# Antibody contacts on a charged face of galactosyldiacylglycerol synthase

Acidic and basic side chains lie close together at this site on a galactosyldiacylglycerol synthase from Chloroflexota. An antibody covering them must replace the water around those charges with suitable partners, without bringing like charges together.

Target sequence: MEYKIYNNESGELLGAINDTEMASLTSLLEEESAEDRDYYITADTVDYLEANGADAALVALLRKAVGGADGVEIRWSRAG

Starting antibody Fv: VH: EVTLKESGPALVKPTQTLTLTCTFSGFPDPRKMGHLGWIRQPPGKALEWLANIGHHGITIYNPSLKNRLTISKDTSKNQVVLTMTNMDPVDTATYYCARFRPSSENVWGQGTMVTVSS VL: DIQMTQSPSSLSASVGDRVTITCLASEDIDDYLAWYQQKPGKAPKLLIYAADKLDSGVPSRFSGSGSGTDYTLTISSLQPEDFATYYCQQLFDLRFTFGGGTKVEIK

Here is the predicted structure of the unmutated complex.
Amino acid sequence: MEYKIYNNESGELLGAINDTEMASLTSLLEEESAEDRDYYITADTVDYLEANGADAALVALLRKAVGGADGVEIRWSRAG
Amino acid sequence: EVTLKESGPALVKPTQTLTLTCTFSGFPDPRKMGHLGWIRQPPGKALEWLANIGHHGITIYNPSLKNRLTISKDTSKNQVVLTMTNMDPVDTATYYCARFRPSSENVWGQGTMVTVSS
Amino acid sequence: DIQMTQSPSSLSASVGDRVTITCLASEDIDDYLAWYQQKPGKAPKLLIYAADKLDSGVPSRFSGSGSGTDYTLTISSLQPEDFATYYCQQLFDLRFTFGGGTKVEIK
């Protein structure tokens, strides 16, 4: 399955991740609830994911999404 | 508990600029507050989304009204401000402030009625 | 932009009837859809979020279903207090557009 990742503030499509990458994201980050698809990502969040073995493609996507900002809220959507 | 309250004039003359203020409170984490925005409803008509602003100040406007709307946020005062230029009687409506996150529950203010007439 | 087409625009039904209201999105909105109930002079009240999740305190006779572009609000057994106008709203593209509304009248 493909999951599209969007910037939750701008609405920009940031990229897409597969089931393995999605599972890695969710297993390493604390979710607000089982019903939420929203994650707040900072540079520290990306560093944490990288240090804990997150897929390099996922790390690169999220690092680019944060850029120079203090953080970014993202959400996912299932591919069609 | 998140609360939102609209304030502004009840009566505006045609061609004037409307300024509405939404005062918000109860956000435990402002980074997760989502979008704060404005919706209006003319009497007896459907809800119409106007504009919203995100945590970092990114603004999104209804394209049909884009040239008339400005939304801004003053975090020191816990306020979101909407201005709408060149008001006309067809703009008579109840104006609501609301908070939206795409996959979560949403919060609405009680609304404020704005009448545009000479 | 994403357009929401809500139908019917109005309906009349008896207490106890099953009522179905539909919203069609012009694009796939992937369950980013809310349903609201609005009574005259009041702000909209959230019923359903994320297409099928019931808001706290909303009676279980309300349910949401659908996926992709096609979404449905169902009232399984209409009650007198359900006389209201109902709206759908998409939240997919951060341009939070609404359907045109469905006025439900009790016979």

All structures and binding effects here came from computation rather than experiment. Residues are numbered sequentially along each chain. Each step was compared with the template, meaning the best design up to that point.

## The heavy-chain CDR-H2 loop and the light-chain edges

Step 1 made heavy-chain His55Tyr/His56Ser. His55 had only grazed target Glu9, while His56 had rested against it and hydrogen-bonded to both it and target Asp70. Predicted binding was essentially unchanged, and the template stayed. Both new residues hydrogen-bonded to Glu9, but the Asp70 bond disappeared, as did backbone bonds from heavy-chain Gly57 and Ile58 to Glu9. Gains and losses may have cancelled.

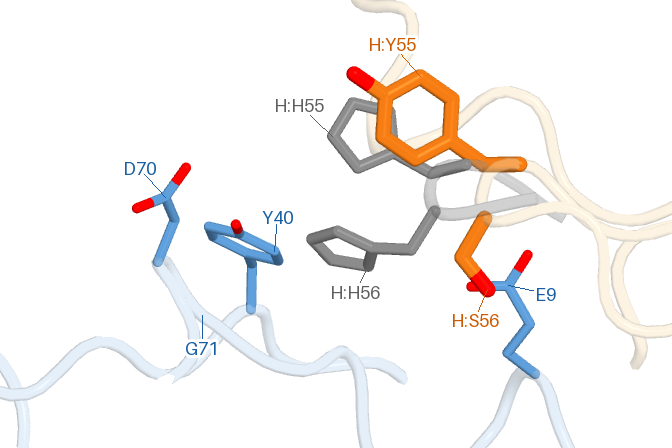
Heavy-chain His55Tyr/His56Ser near target Glu9 and Asp70, with old side chains gray, new ones orange and target residues blue. The close-ups each come from a single predicted structure, whose polar contacts are dashed; a bond that most other predictions lack is treated as absent in the text.

Step 2, light-chain Lys53Arg, replaced a lysine that lay against target Glu35. The variant was level with the template by the score and was not kept. Arginine formed a salt bridge with Glu35, perhaps offset by the loss of a hydrogen bond between heavy-chain Ser104 and target Asp36.

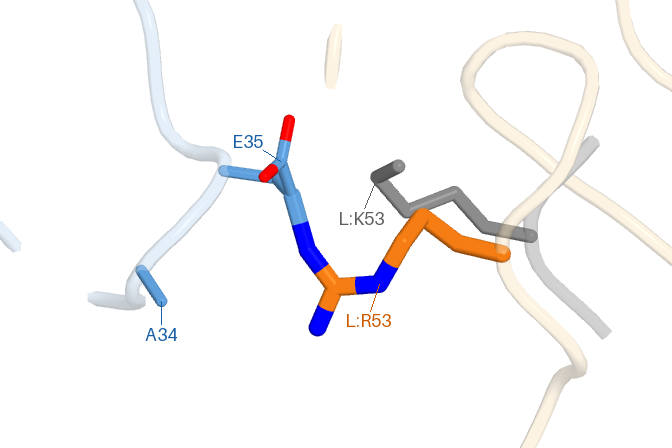
Light-chain Lys53Arg beside target Ala34 and Glu35.

In step 3, light-chain Leu94Asn changed a leucine nestled against target Asn8 and Glu9. Predicted binding was weaker, and the leucine stayed. Asparagine hydrogen-bonded to the backbone of both residues and to target Arg75, while light-chain Asp30 lost its bond to target Ser77. The new polar contacts may not have repaid the cost of shedding water and losing leucine's fit.

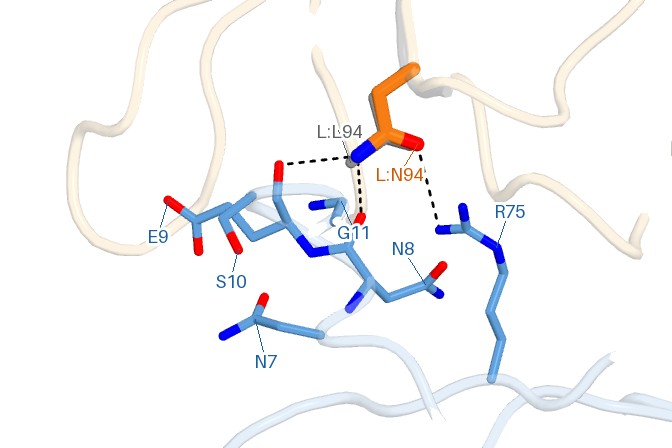
Light-chain Leu94Asn with target Asn8, Glu9 and Arg75.

## The charged centre, under CDR-H3 and the light chain

Step 4 paired heavy-chain Arg101Gln with light-chain Asp30Phe. Arg101 had formed salt bridges with target Glu32 and Glu73 and touched Asp38; Asp30 had bridged to target Arg37 and Arg78 and hydrogen-bonded to Ser77. The variant was far less likely to bind, by the model, and was dropped. It could not be placed reliably on the target, plausibly because both sets of charge pairs were gone.

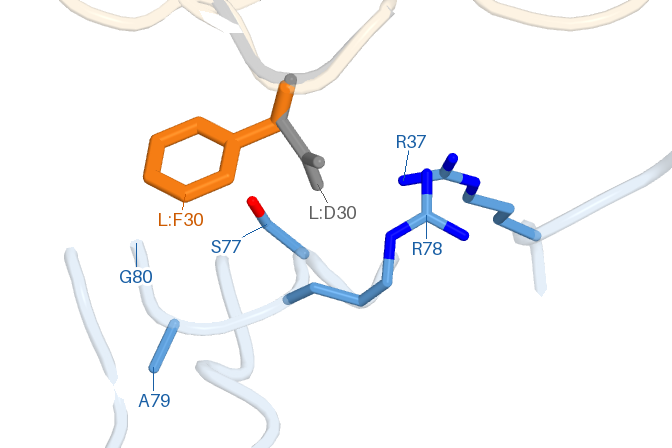
Light-chain Asp30Phe, overlaid on the template's pose, near target Arg37, Ser77 and Arg78.

Step 5, light-chain Asp30Tyr/Phe92Thr, changed the same aspartate and a phenylalanine whose backbone bonded to target Arg75. Predicted binding was greatly reduced, so the template stood. No dependable binding geometry emerged. Losing the negative charge between the target's arginines was a likely cause, though the mutations were not separated.

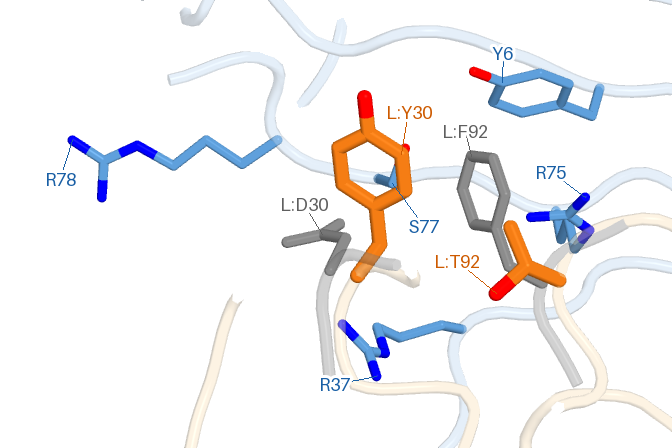
Light-chain Asp30Tyr/Phe92Thr with target Tyr6, Arg37, Arg75 and Arg78.

Heavy-chain Arg101Leu/Ser103Asn followed in step 6, replacing the salt-bridging arginine and a serine that hydrogen-bonded to target Asp38 and the Arg37 backbone. This variant was expected to be a much weaker binder and was set aside. Its position on the target was uncertain. Leucine may have suited the acidic surroundings poorly, or asparagine may have disturbed the loop.

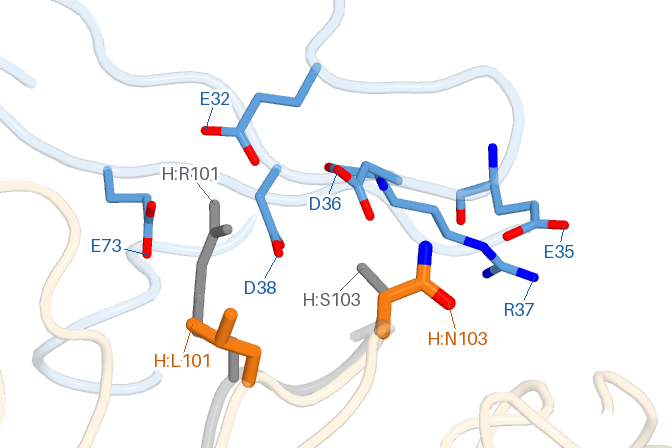
Heavy-chain Arg101Leu/Ser103Asn, overlaid on the template's pose, near target Glu32, Arg37, Asp38 and Glu73.

Step 7, heavy-chain Arg101Gly/Pro102Tyr, exchanged that arginine along with a proline lying against target Asn8 and Arg75. Predicted binding was about the same, and neither mutation was adopted. Glycine made no lasting contact, and heavy-chain Ser103 lost its hold, but tyrosine leaned on target Arg37 and hydrogen-bonded to it. The tyrosine or a more flexible loop may have compensated for the missing salt bridges.

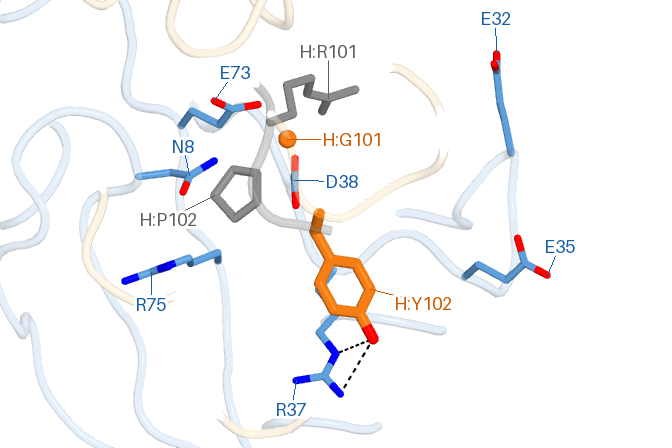
Heavy-chain Arg101Gly/Pro102Tyr with target Glu32, Arg37, Glu73 and Arg75.

Step 8 combined heavy-chain Arg101Ile with light-chain Leu94Tyr, changing the arginine paired with target Glu32 and Glu73 and the leucine against target Asn8 and Glu9. The pair was inferior by the score and went no further. Isoleucine touched only target Asp38, while tyrosine hydrogen-bonded to target Asn8 and Arg75. Heavy-chain Lys32 gained a salt bridge to target Asp36, but the lost charge or the added bulk may have outweighed such gains.

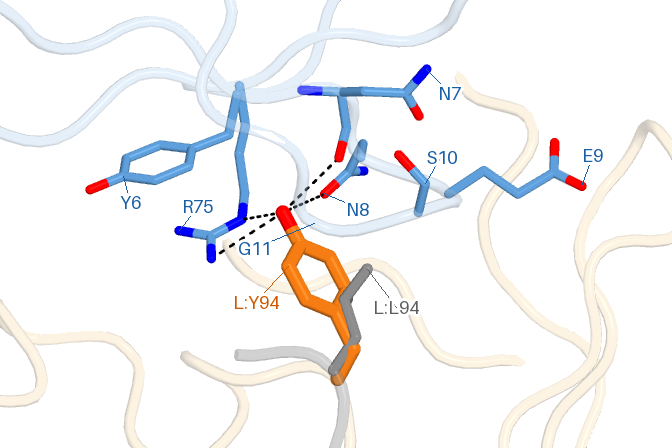
Light-chain Leu94Tyr near target Asn8, Gly11 and Arg75.

## The target's Glu9 loop and the CDR1 loops

Step 9 made heavy-chain Ile58Thr. Isoleucine had sat against target Glu9 and Ser10, with its backbone bonded to Glu9. Predicted binding was improved, and this became the template. Threonine kept the backbone bond and added a side-chain bond to Glu9. Heavy-chain His55 gained a backbone bond to that glutamate, while His56 lost its side-chain bonds. The hydroxyl may have helped in this setting, although it partly replaced an existing donor.

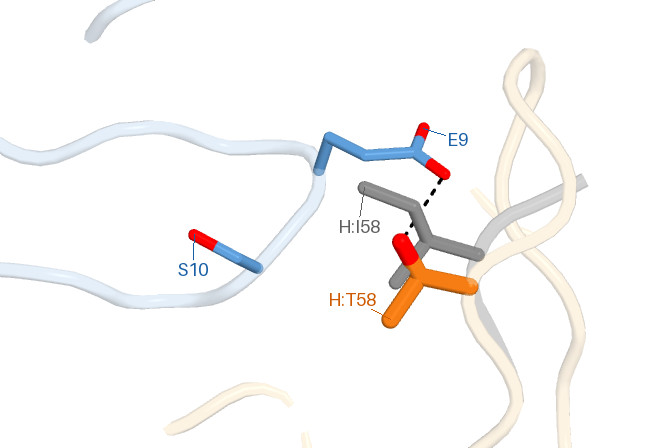
Heavy-chain Ile58Thr beside target Glu9 and Ser10.

Step 10 joined heavy-chain Lys32Arg to light-chain Asp28Tyr. The lysine had only brushed target Glu32, Tyr40 and Glu73, and the aspartate had touched target Ala79. The variant was expected to be a stronger binder, and both mutations entered the template. Arginine formed a salt bridge with Glu73, lay against Tyr40 and bonded to the backbone of target Asp38. Tyrosine bonded to the backbone of target Arg78 and rested on Gly80. Longer reach could have helped at either position, so neither earned sole credit.

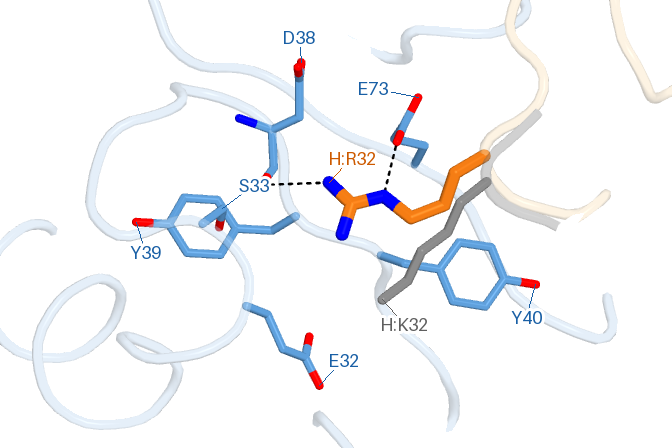
Heavy-chain Lys32Arg with target Asp38, Tyr40 and Glu73.

In step 11, light-chain Asp30Gln alone replaced the aspartate paired with target Arg37 and Arg78. Predicted binding was far weaker, and the aspartate was retained. Glutamine preserved a backbone bond to Arg37 and contact with target Ser77 and Arg78, but made no salt bridges. Neighbouring light-chain Asp31 also lost its bridge to Arg78. Together with the phenylalanine and tyrosine variants, this suggested that the position needed a compact, negatively charged side chain.

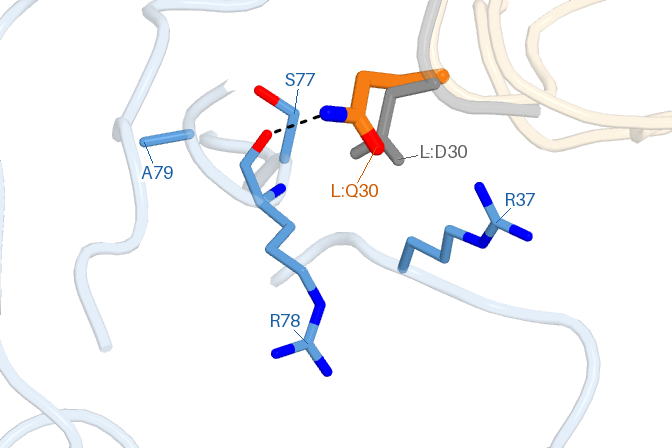
Light-chain Asp30Gln among target Arg37, Ser77 and Arg78.

Step 12, light-chain Tyr32Phe, removed a hydroxyl bonded to the backbone of target Trp76 from a ring that lay against target Arg37 and Arg75. The variant was about as likely to bind, by the model, and tyrosine stayed. Phenylalanine kept both ring contacts, though the hydrogen bond and a bridge from light-chain Asp31 to Arg37 were lost. The ring probably mattered more than its hydroxyl.

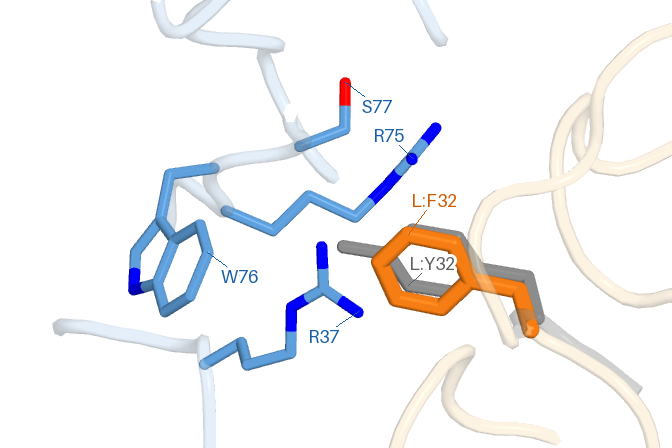
Light-chain Tyr32Phe against target Arg37, Arg75 and Trp76.

## Around target Arg37 and Glu9

Step 13 was heavy-chain Ser103Trp, at a serine that hydrogen-bonded to target Asp38. Predicted binding was stronger, and the variant became the template. Tryptophan traded that bond for one to the backbone of target Glu35 and spread across Asp36 and Arg37, while light-chain Tyr32 lost contact with Arg37. The indole probably suited this loop by offering a broad surface together with a hydrogen-bond donor.

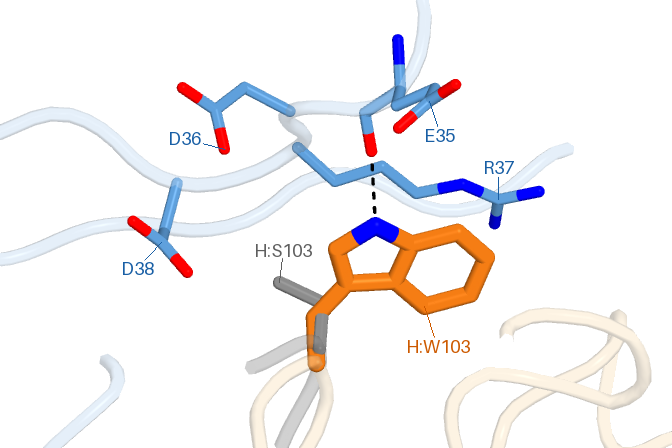
Heavy-chain Ser103Trp with target Glu35, Asp36, Arg37 and Asp38.

In step 14, light-chain Asp31Tyr replaced an aspartate salt-bridged to target Arg78. Predicted binding was roughly unchanged, and the template was kept. Tyrosine merely skimmed target Arg37. The lost bridge seemed dispensable, perhaps because light-chain Asp30 still paired with Arg78.

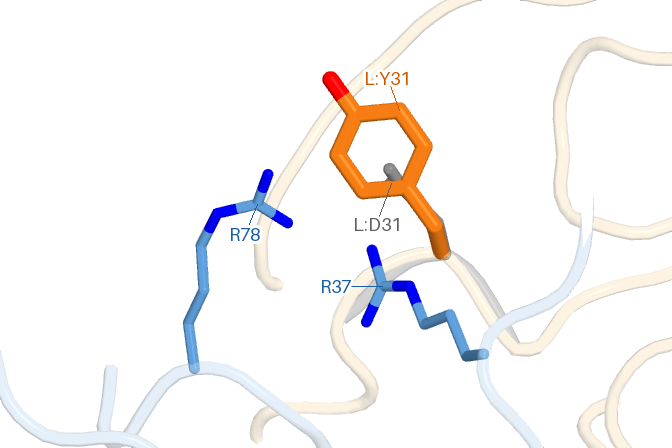
Light-chain Asp31Tyr near target Arg37 and Arg78.

Step 15, heavy-chain Thr58Ile, restored the starting residue where threonine had bonded to target Glu9 through both backbone and side chain. The two were comparable by the score, so threonine remained. Isoleucine kept the backbone bond and touched target Glu9 and Ser10, while heavy-chain His56 regained its side-chain bond to Glu9. The donors appeared interchangeable, and the contacts did not explain why threonine had helped earlier.

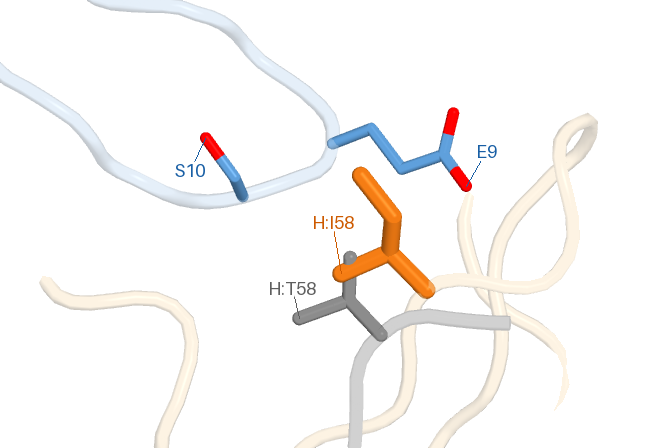
Heavy-chain Thr58Ile beside target Glu9 and Ser10.

## The whole interface

The best design was the template from step 13, carrying heavy-chain Lys32Arg/Ile58Thr/Ser103Trp and light-chain Asp28Tyr. It was expected to be a far stronger binder than the starting antibody, and its interface was modelled with confidence.

Final sequence: VH: EVTLKESGPALVKPTQTLTLTCTFSGFPDPRRMGHLGWIRQPPGKALEWLANIGHHGTTIYNPSLKNRLTISKDTSKNQVVLTMTNMDPVDTATYYCARFRPWSENVWGQGTMVTVSS VL: DIQMTQSPSSLSASVGDRVTITCLASEYIDDYLAWYQQKPGKAPKLLIYAADKLDSGVPSRFSGSGSGTDYTLTISSLQPEDFATYYCQQLFDLRFTFGGGTKVEIK

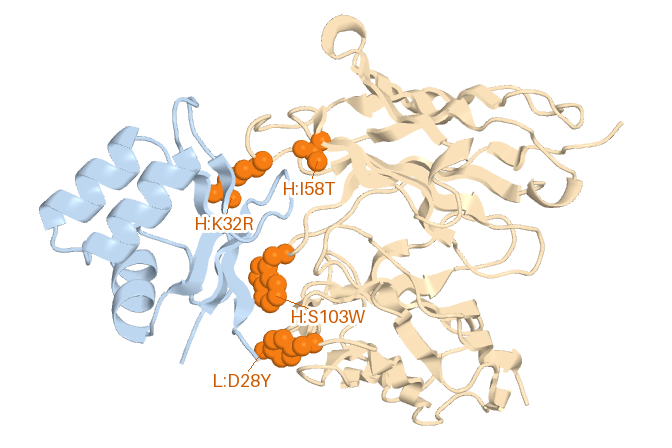
The final complex, with the target pale blue, the antibody pale orange and side chains that differ from the start as orange spheres.

The predictions most clearly favored aspartate at light-chain position 30, between target Arg37 and Arg78. They also favored tryptophan at heavy-chain 103, over the target loop from Glu35 to Arg37. Heavy-chain Arg32, facing target Glu73, and light-chain Tyr28, by the target's last residues, were supported as a pair. Target Glu9 was held largely by the backbone of heavy-chain residues 55 to 58, with threonine at 58 matching or bettering isoleucine. At light-chain 32, either aromatic ring served.

The predictions argued against neutral replacements for light-chain Asp30 and against asparagine in place of light-chain Leu94. Heavy-chain Arg101 was safest left facing the target's acids, since its removal was tolerated only as Arg101Gly/Pro102Tyr. Salt bridges were not equally valuable: adding one at light-chain 53 or removing one at light-chain 31 left predicted binding much the same.